# Mutating a minibinder against an archaeal RelE-like nuclease domain

The target is a Phage-Barnase-EndoU-ColicinE5/D-RelE like nuclease 3 domain-containing protein from Archaea.

Target sequence: MDVIIFEVNDKTGRKIRLTKRAWTHIREEHPEIVDPEEIAKVLKMPNKILSSDRDDSVGWYFLYKKERKEYLKVSAKYLNGEGFIITAHHTTKLQ

Starting binder: MMSEKEERRELSRSLNKLEKEVKGPKTKRFAKEIRRAMDNAEDWDRYIYKFYDAIDYLIELIEKENQ

The two are predicted to dock like this:
């Protein structure tokens, strides 16, 4: 059983969770992301939400970080009307 | 809560969808590498989110190819 770090409703009302396995992955690959609350903020108040035309079970949430001049992008997998976070990283692209 | 068997099935479904959309040889090679890595993973719990992340990146590559 995977430990849940947080569970929040995104801007559209969909329940999205961050698991310990996903958080461990994010910390290992993107160590500048130190606070899971930053990820929760992106889900709740994104500048943009996109989904792939190739795989609509994946969603992308973007929140611009002025201090970095980049977006914090959060990727989620949607399943059974809910979702779980895959990864998060900073990017200059809305795609 | 998903089991490892269910997790493998969902990742494979995602990769199957994407493989139909791959056009370039570099992108085809990357998709093959993801599948090979998933099939050979010795520590599934450690690597599952690396596979999800790799699939997320593959989507980005495919979208660039189709622009």
């Amino acid at each position: 059983m995977d430990v849940i770090i947080f569970e929040v409703n995104d801007k559209t009302g969909r329940k999205i969770r961050l698991t310990k396995r996903a958080w461990t992955h994010i910390r290992e690959e993107h160590p500048e992301i130190v606070d899971p609350e930053e990820i929760a903020k992106v889900l709740k108040m994104p500048n943009k939400i996109l989904s792939s035309d190739r795989d609509d079970s994946v969603g992308w949430y973007f929140l611009y970080k002025k201090e970095r001049k980049e977006y914090l992008k959060v990727s989620a997998k949607y399943l059974n009307g809910e979702g779980f976070i895959i990864t998060a990283h900073h990017t200059t692209k809305l795609q | 809560m998903m089991s490892e068997k269910e997790e493998r099935r969902e990742l494979s479904r995602s990769l199957n969808k994407l493989e139909k959309e791959v056009k370039g040889p570099k992108t085809k090679r990357f998709a093959k590498e993801i599948r090979r890595a998933m099939d050979n993973a010795e520590d599934w719990d450690r690597y599952i989110y690396k596979f999800y992340d790799a699939i997320d990146y593959l989507i980005e590559l495919i979208e660039k190819e189709n622009q």

Every structure and outcome here is a model's prediction, and none comes from an experiment.

## Step 1: D45K

Here's what D45K does to this binder: it lowers predicted affinity. Binder D45, in helix 3, lies against target R21 and forms a salt bridge with it. The lysine variant can't be placed with confidence, but putting a positive charge beside an arginine plausibly turns attraction into repulsion. The starting design remains the baseline.

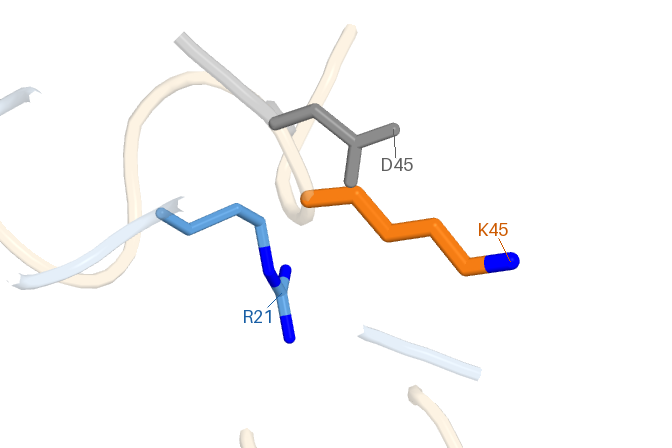
D45K beside target R21, with the old side chain in gray, the new one in orange and the target's residues in blue. Dashes in these pictures mark polar contacts in a single prediction; the text goes by what most predictions agree on, which may be fewer bonds.

## Step 2: I48Y/N66D

The predicted verdict on I48Y/N66D is reduced binding. In the baseline's helix 3, I48 only grazes target R21, while N66 rests against target R54. The model finds no reliable arrangement for the variant. A bulky tyrosine might crowd R21, but the mutations arrive together, so neither can be singled out. Both are dropped.

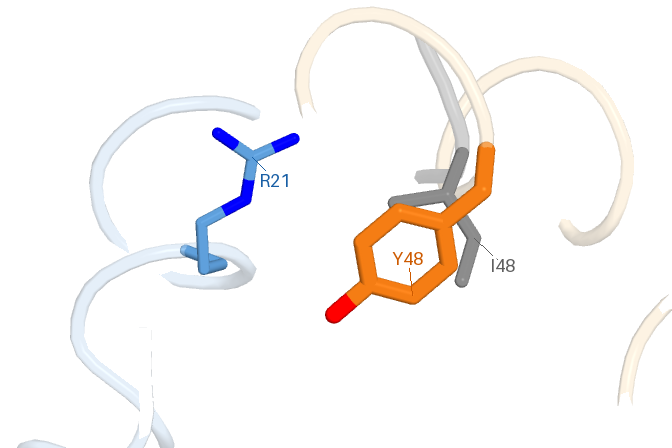
I48Y next to target R21.

## Step 3: D56H

When D56H is introduced into the baseline, predicted binding holds roughly steady. Binder D56, in helix 3, hydrogen bonds to W60 and S75 on the target's strands. Histidine can hydrogen bond too, but this variant's placement is uncertain, so the tie is weak evidence that it can do the same job. D56 stays.

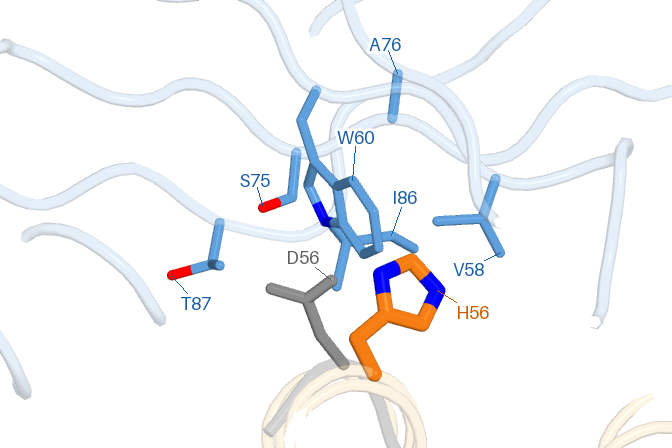
D56H among target V58, W60, S75, A76, I86 and T87.

## Step 4: E21Y

Here's what E21Y does: it raises predicted affinity by a wide margin. Binder E21, in helix 1, packs against R54 in a target loop and forms a salt bridge with it. Tyrosine gives up the charge pair but keeps the packing, and elsewhere binder E60 gains a salt bridge with target K73.

An aromatic ring offers arginine a broad, flat surface, which may be worth more here than an exposed salt bridge competing with water. This becomes the baseline.

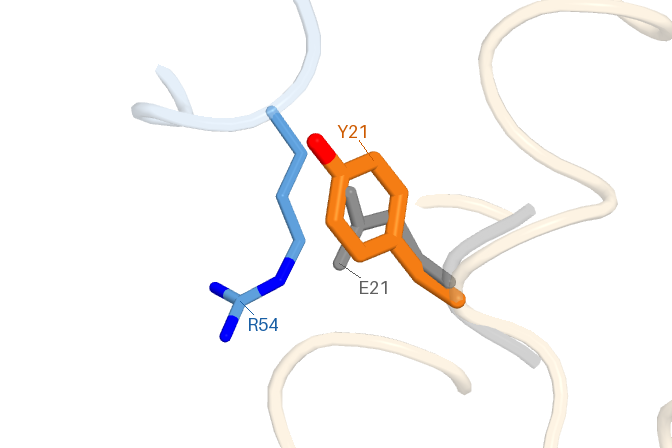
E21Y alongside target R54.

## Step 5: D45S/N66A

For D45S/N66A, the modelled verdict is reduced binding. Binder S45 trades the salt bridge and packing with target R21 for a hydrogen bond involving the backbone. At the end of helix 3, A66 hardly reaches target R54, which asparagine rested against. Both smaller side chains give up contact with an arginine, so either could account for the decline. Neither is kept.

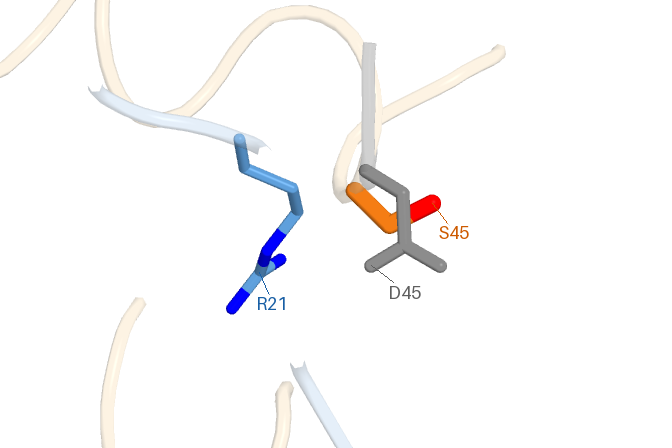
D45S near target R21.

## Step 6: M1Q/M38I

With M1Q/M38I in the baseline, predicted binding improves. The binder's N-terminal methionine only brushes target D2, whereas glutamine's amide hydrogen bonds to that residue's backbone. Binder position 38, in helix 2, makes no lasting target contact as either methionine or isoleucine.

The new bond could help, as could an effect of I38 on the binder's own fold, and this step can't separate them. Both carry forward.

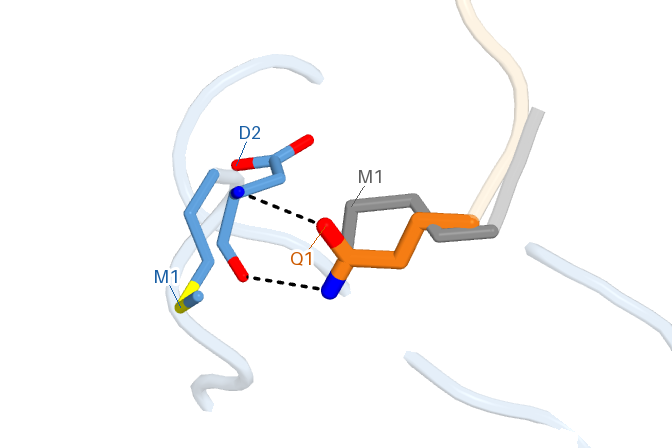
M1Q near target M1 and D2.

## Step 7: E7Y/K50R

Here's what E7Y/K50R does to the binder: it sharply lowers predicted affinity. In helix 1, binder E7 loses its salt bridge with target R21, and the tyrosine lies against target F84 instead. In helix 3, R50 keeps lysine's salt bridges with target E28 and E29 and packs against target H25. Binder Y52 also picks up target K77, while binder Y49 loses target I86.

The missing charge pair and the disturbed Y49 packing are reasonable suspects, though neither mutation is tested alone. The baseline stands.

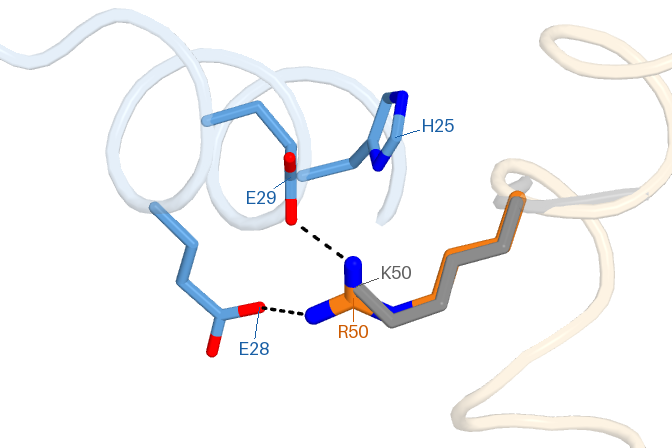
K50R facing target H25, E28 and E29.

## Step 8: E63R

The computed verdict on E63R is reduced binding. Binder E63, in helix 3, hydrogen bonds and packs with target S52 and forms a salt bridge with target R54. Arginine abandons these to lie against target W60.

Other contacts shift too. Binder Y21 gains a hydrogen bond to the target's R54 backbone, and binder Y52 and D56 add packing. However, binder D45 and Y49 lose packing on target R21 and F84 respectively, and binder K50 loses its salt bridge with target E28. A positive charge probably suits the S52/R54 loop poorly, and E63R is discarded.

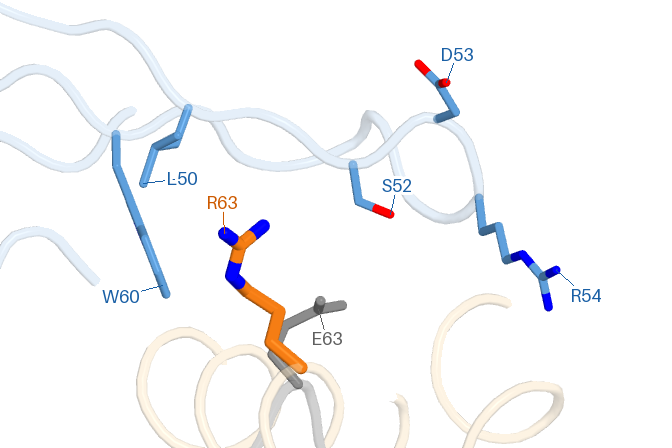
E63R amid target L50, S52, D53, R54 and W60.

## Step 9: D45N/Y52H

When D45N/Y52H goes into the baseline, predicted binding declines steeply. Binder N45 still packs and hydrogen bonds with target R21, but a neutral amide can't form a salt bridge. Binder H52, also in helix 3, still meets target F84 and I86, with a smaller, more polar ring than tyrosine's. Elsewhere, binder K50 loses its salt bridge with target E28, and binder I59 and E63 lose packing on target D55 and S52 respectively.

Either mutation could be responsible, although every variant that removes the charge at 45 has fared worse. Both are dropped.

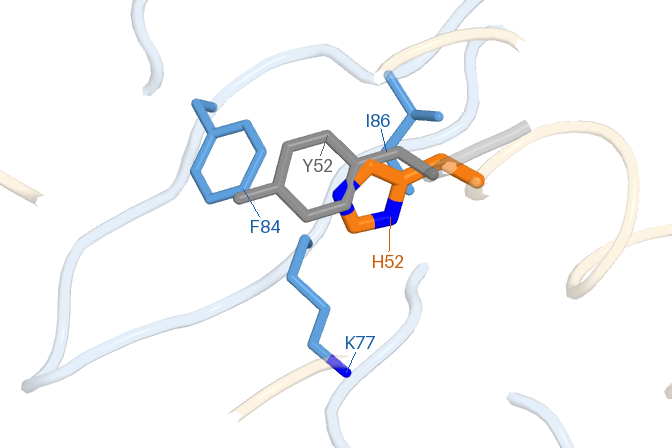
Y52H beside target K77, F84 and I86.

## Step 10: I48V/E63D

Here's what I48V/E63D does: it raises predicted affinity. Each mutation shortens a helix 3 side chain by one carbon while preserving its character. Binder V48 still packs against target R21. Binder D63 keeps the hydrogen bond to target S52 and the salt bridge with target R54, though it sheds the packing on S52. Binder D56 now packs against target W60, and binder I62 against target R54.

Shorter side chains may let the helix settle more snugly, but the credit belongs to the pair. This is the new baseline.

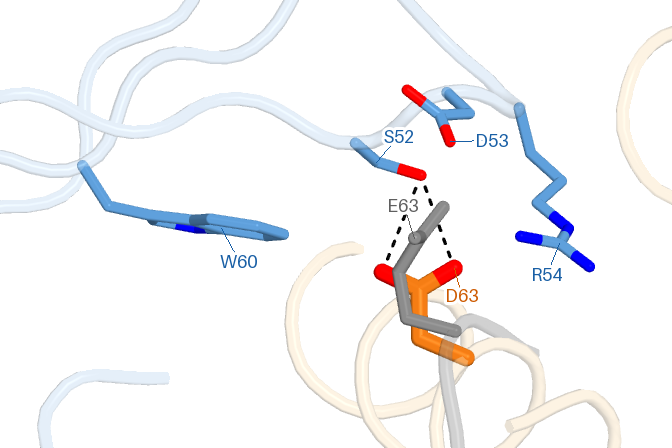
E63D near target S52, D53, R54 and W60.

## Step 11: I59V

The verdict on I59V is weaker predicted binding. Binder I59, in helix 3, spans target D55, V58 and W60, while valine reaches only W60. Binder I62 also loses target R54. New packing from binder E60 on target W60, and a backbone hydrogen bond between binder N66 and target R54, apparently don't compensate. This largely hydrophobic patch seems to need isoleucine's extra reach, so I59 stays.

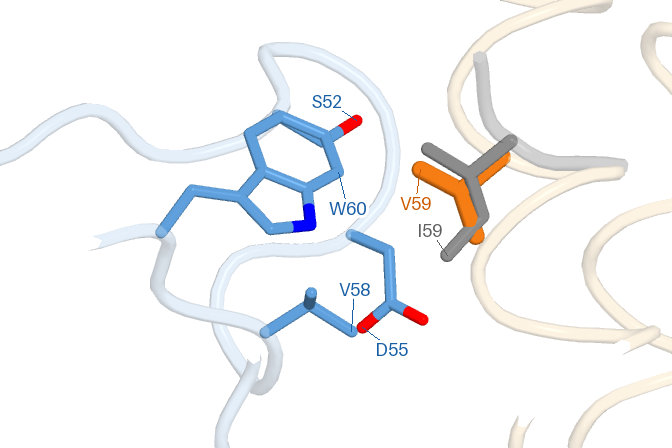
I59V with target S52, D55, V58 and W60.

## Step 12: Y21H

When Y21H is introduced, modelled binding stays about level. Histidine packs against target R54 as tyrosine does, although binder I62 loses its packing and binder D63 its salt bridge with that arginine. The tie supports the idea that a flat ring is what matters at binder position 21. The baseline keeps Y21.

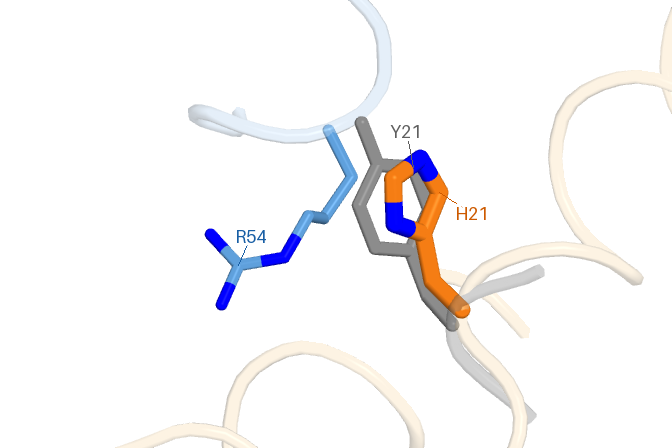
Y21H against target R54.

## Step 13: D53E

Here's what D53E does to this binder: it leaves predicted affinity essentially unchanged. Binder D53, in helix 3, hydrogen bonds and packs with target H25 and T87. The longer glutamate keeps those contacts and adds a hydrogen bond to target H30. Its greater flexibility may offset the extra bond. Either acid seems to fit, and D53 is retained.

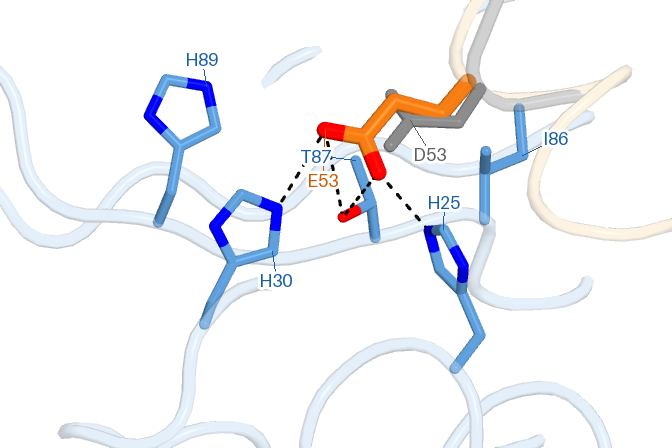
D53E among target H25, H30, I86, T87 and H89.

## Step 14: L18Y

The predicted verdict on L18Y is reduced binding. Binder L18, in helix 1, only skims target R54 and D55. Tyrosine packs against D55 and hydrogen bonds to it, but binder D53 loses its hydrogen bond to target T87, and binder I62 comes away from target R54. The local gain may come at the expense of how helix 3 sits. The baseline is unchanged.

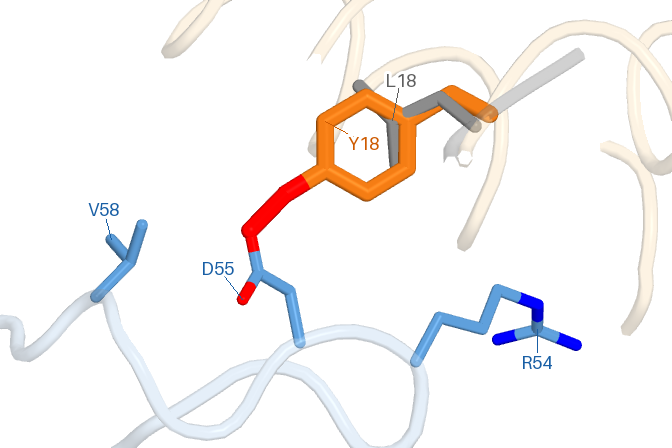
L18Y near target R54, D55 and V58.

## Step 15: L18V/K50R

With L18V/K50R added to the baseline, computed binding declines. Binder V18 packs against target D55, as does its neighbor K17. Binder R50 reproduces lysine's packing on target H25 and its salt bridges with target E28 and E29.

The contacts don't explain this loss. Leucine may help support the binder's own fold, which would fit both replacements at 18, but K50R has also appeared only in variants that fare worse. Neither mutation is kept.

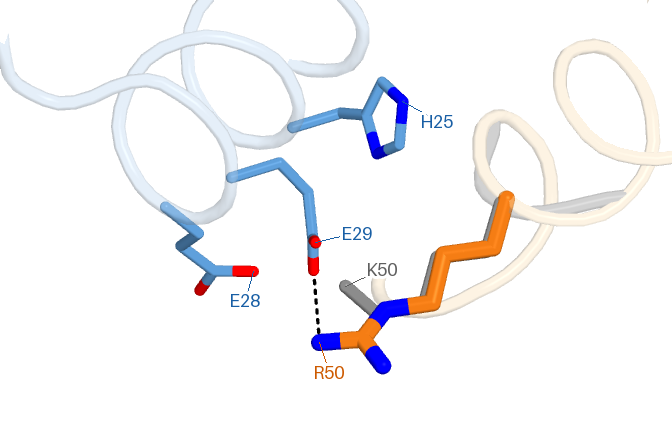
K50R with target H25, E28 and E29.

## Step 16: E60T

Here's what E60T does: it raises predicted affinity. Binder position 60, in helix 3, exchanges a salt bridge with target K73 for packing against target W60. Binder N66 gains a backbone hydrogen bond with target R54, while binder I62 loses its contact there.

A compact threonine against the tryptophan ring may be worth more than a charge pair between long, mobile side chains. E60T joins the baseline.

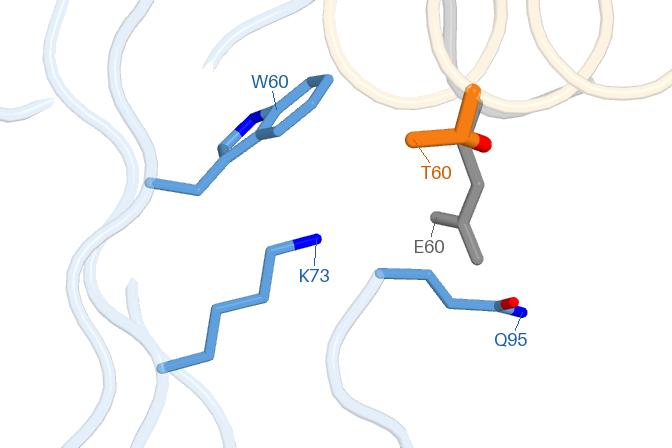
E60T beside target W60, K73 and Q95.

## Step 17: K32E

The modelled verdict on K32E is little change in binding. Neither lysine nor glutamate at this helix 2 position of the binder makes a persistent target contact, which probably explains why reversing the charge matters so little. K32 stays.

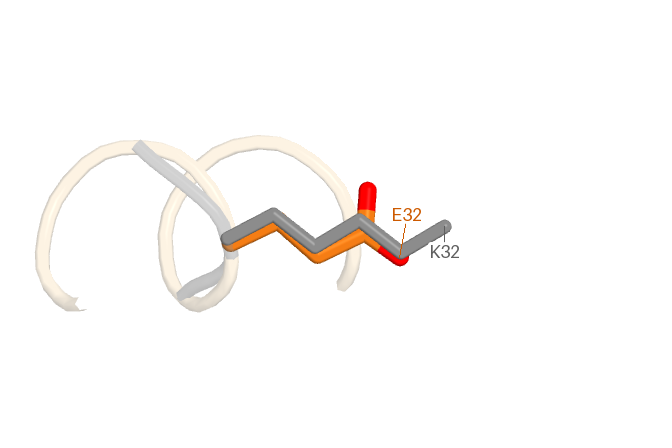
K32E, with no target residue close enough to be drawn.

## Step 18: K64E

When K64E is introduced into the baseline, predicted binding holds about steady. Binder K64, in helix 3, has no stable partner, whereas glutamate hydrogen bonds to the target's C-terminal Q95. Binder L18 also gains packing on target R54. Against that, binder I59 loses target D55, binder T60 loses target W60, and binder D63 loses its hydrogen bond to target S52. The gains and losses appear to cancel, and K64E isn't carried forward.

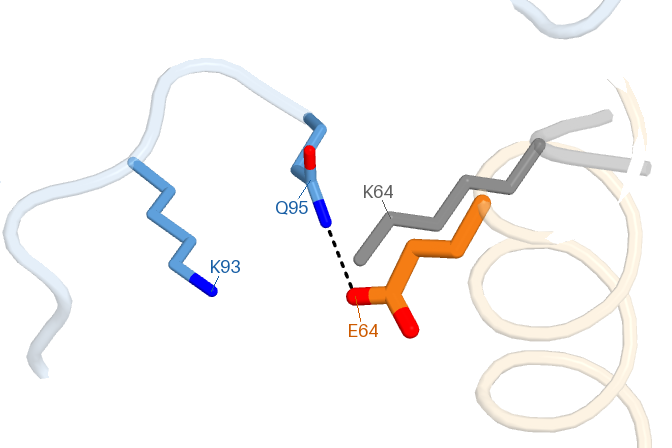
K64E near target K93 and Q95.

## The resulting design

The best design is the baseline from step 16, carrying M1Q/E21Y/M38I/I48V/E60T/E63D. It is predicted to bind far better than the starting binder, and its interface is modelled with confidence.

Final binder: QMSEKEERRELSRSLNKLEKYVKGPKTKRFAKEIRRAIDNAEDWDRYVYKFYDAIDYLITLIDKENQ

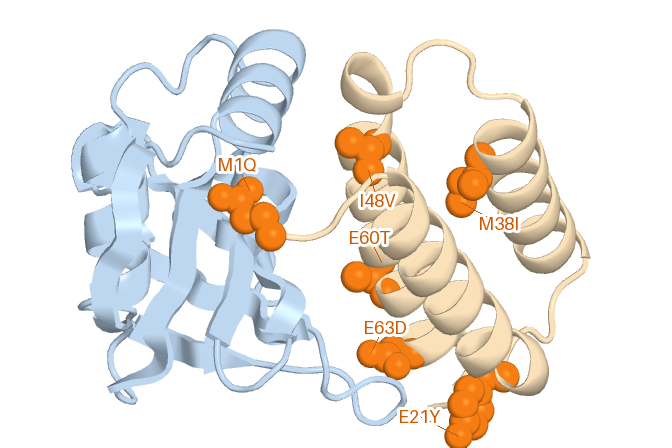
The whole final complex, with the target in pale blue, the binder in pale orange and the side chains that differ from the start as orange spheres.

## What this target wants from a binder

The predictions favor an interface carried mainly by helix 3. Binder Y49 and Y52 cover target F84 and I86, with Y49 also reaching target R21, A22 and H25, though neither tyrosine was mutated alone. Around target W60, the preference is for isoleucine at binder position 59 and threonine at 60. Binder D56 hydrogen bonds to target W60 and S75, and either acid at 53 suits target H25 and T87.

The two target arginines appear to want different partners. R21 pairs with binder E7 and D45, with V48 packed alongside. R54 favors a ring at binder position 21, where tyrosine gives the largest predicted gain from a single mutation and histidine does about as well. Nearby, an acid at binder position 63 suits target S52. Binder K50 complements target E28 and E29, while binder E10 and S14 engage target K77.

The predictions argue against positive charge at binder positions 45 and 63, shortening I59, and putting tyrosine at 18. Paired mutations give more tentative warnings against neutralizing E7 or D45, replacing Y52 or N66, adding bulk at 48, and using valine at 18 or arginine at 50. An extra hydrogen bond is not enough by itself, so favor side chains that fit their own patch while leaving the rest of helix 3 seated.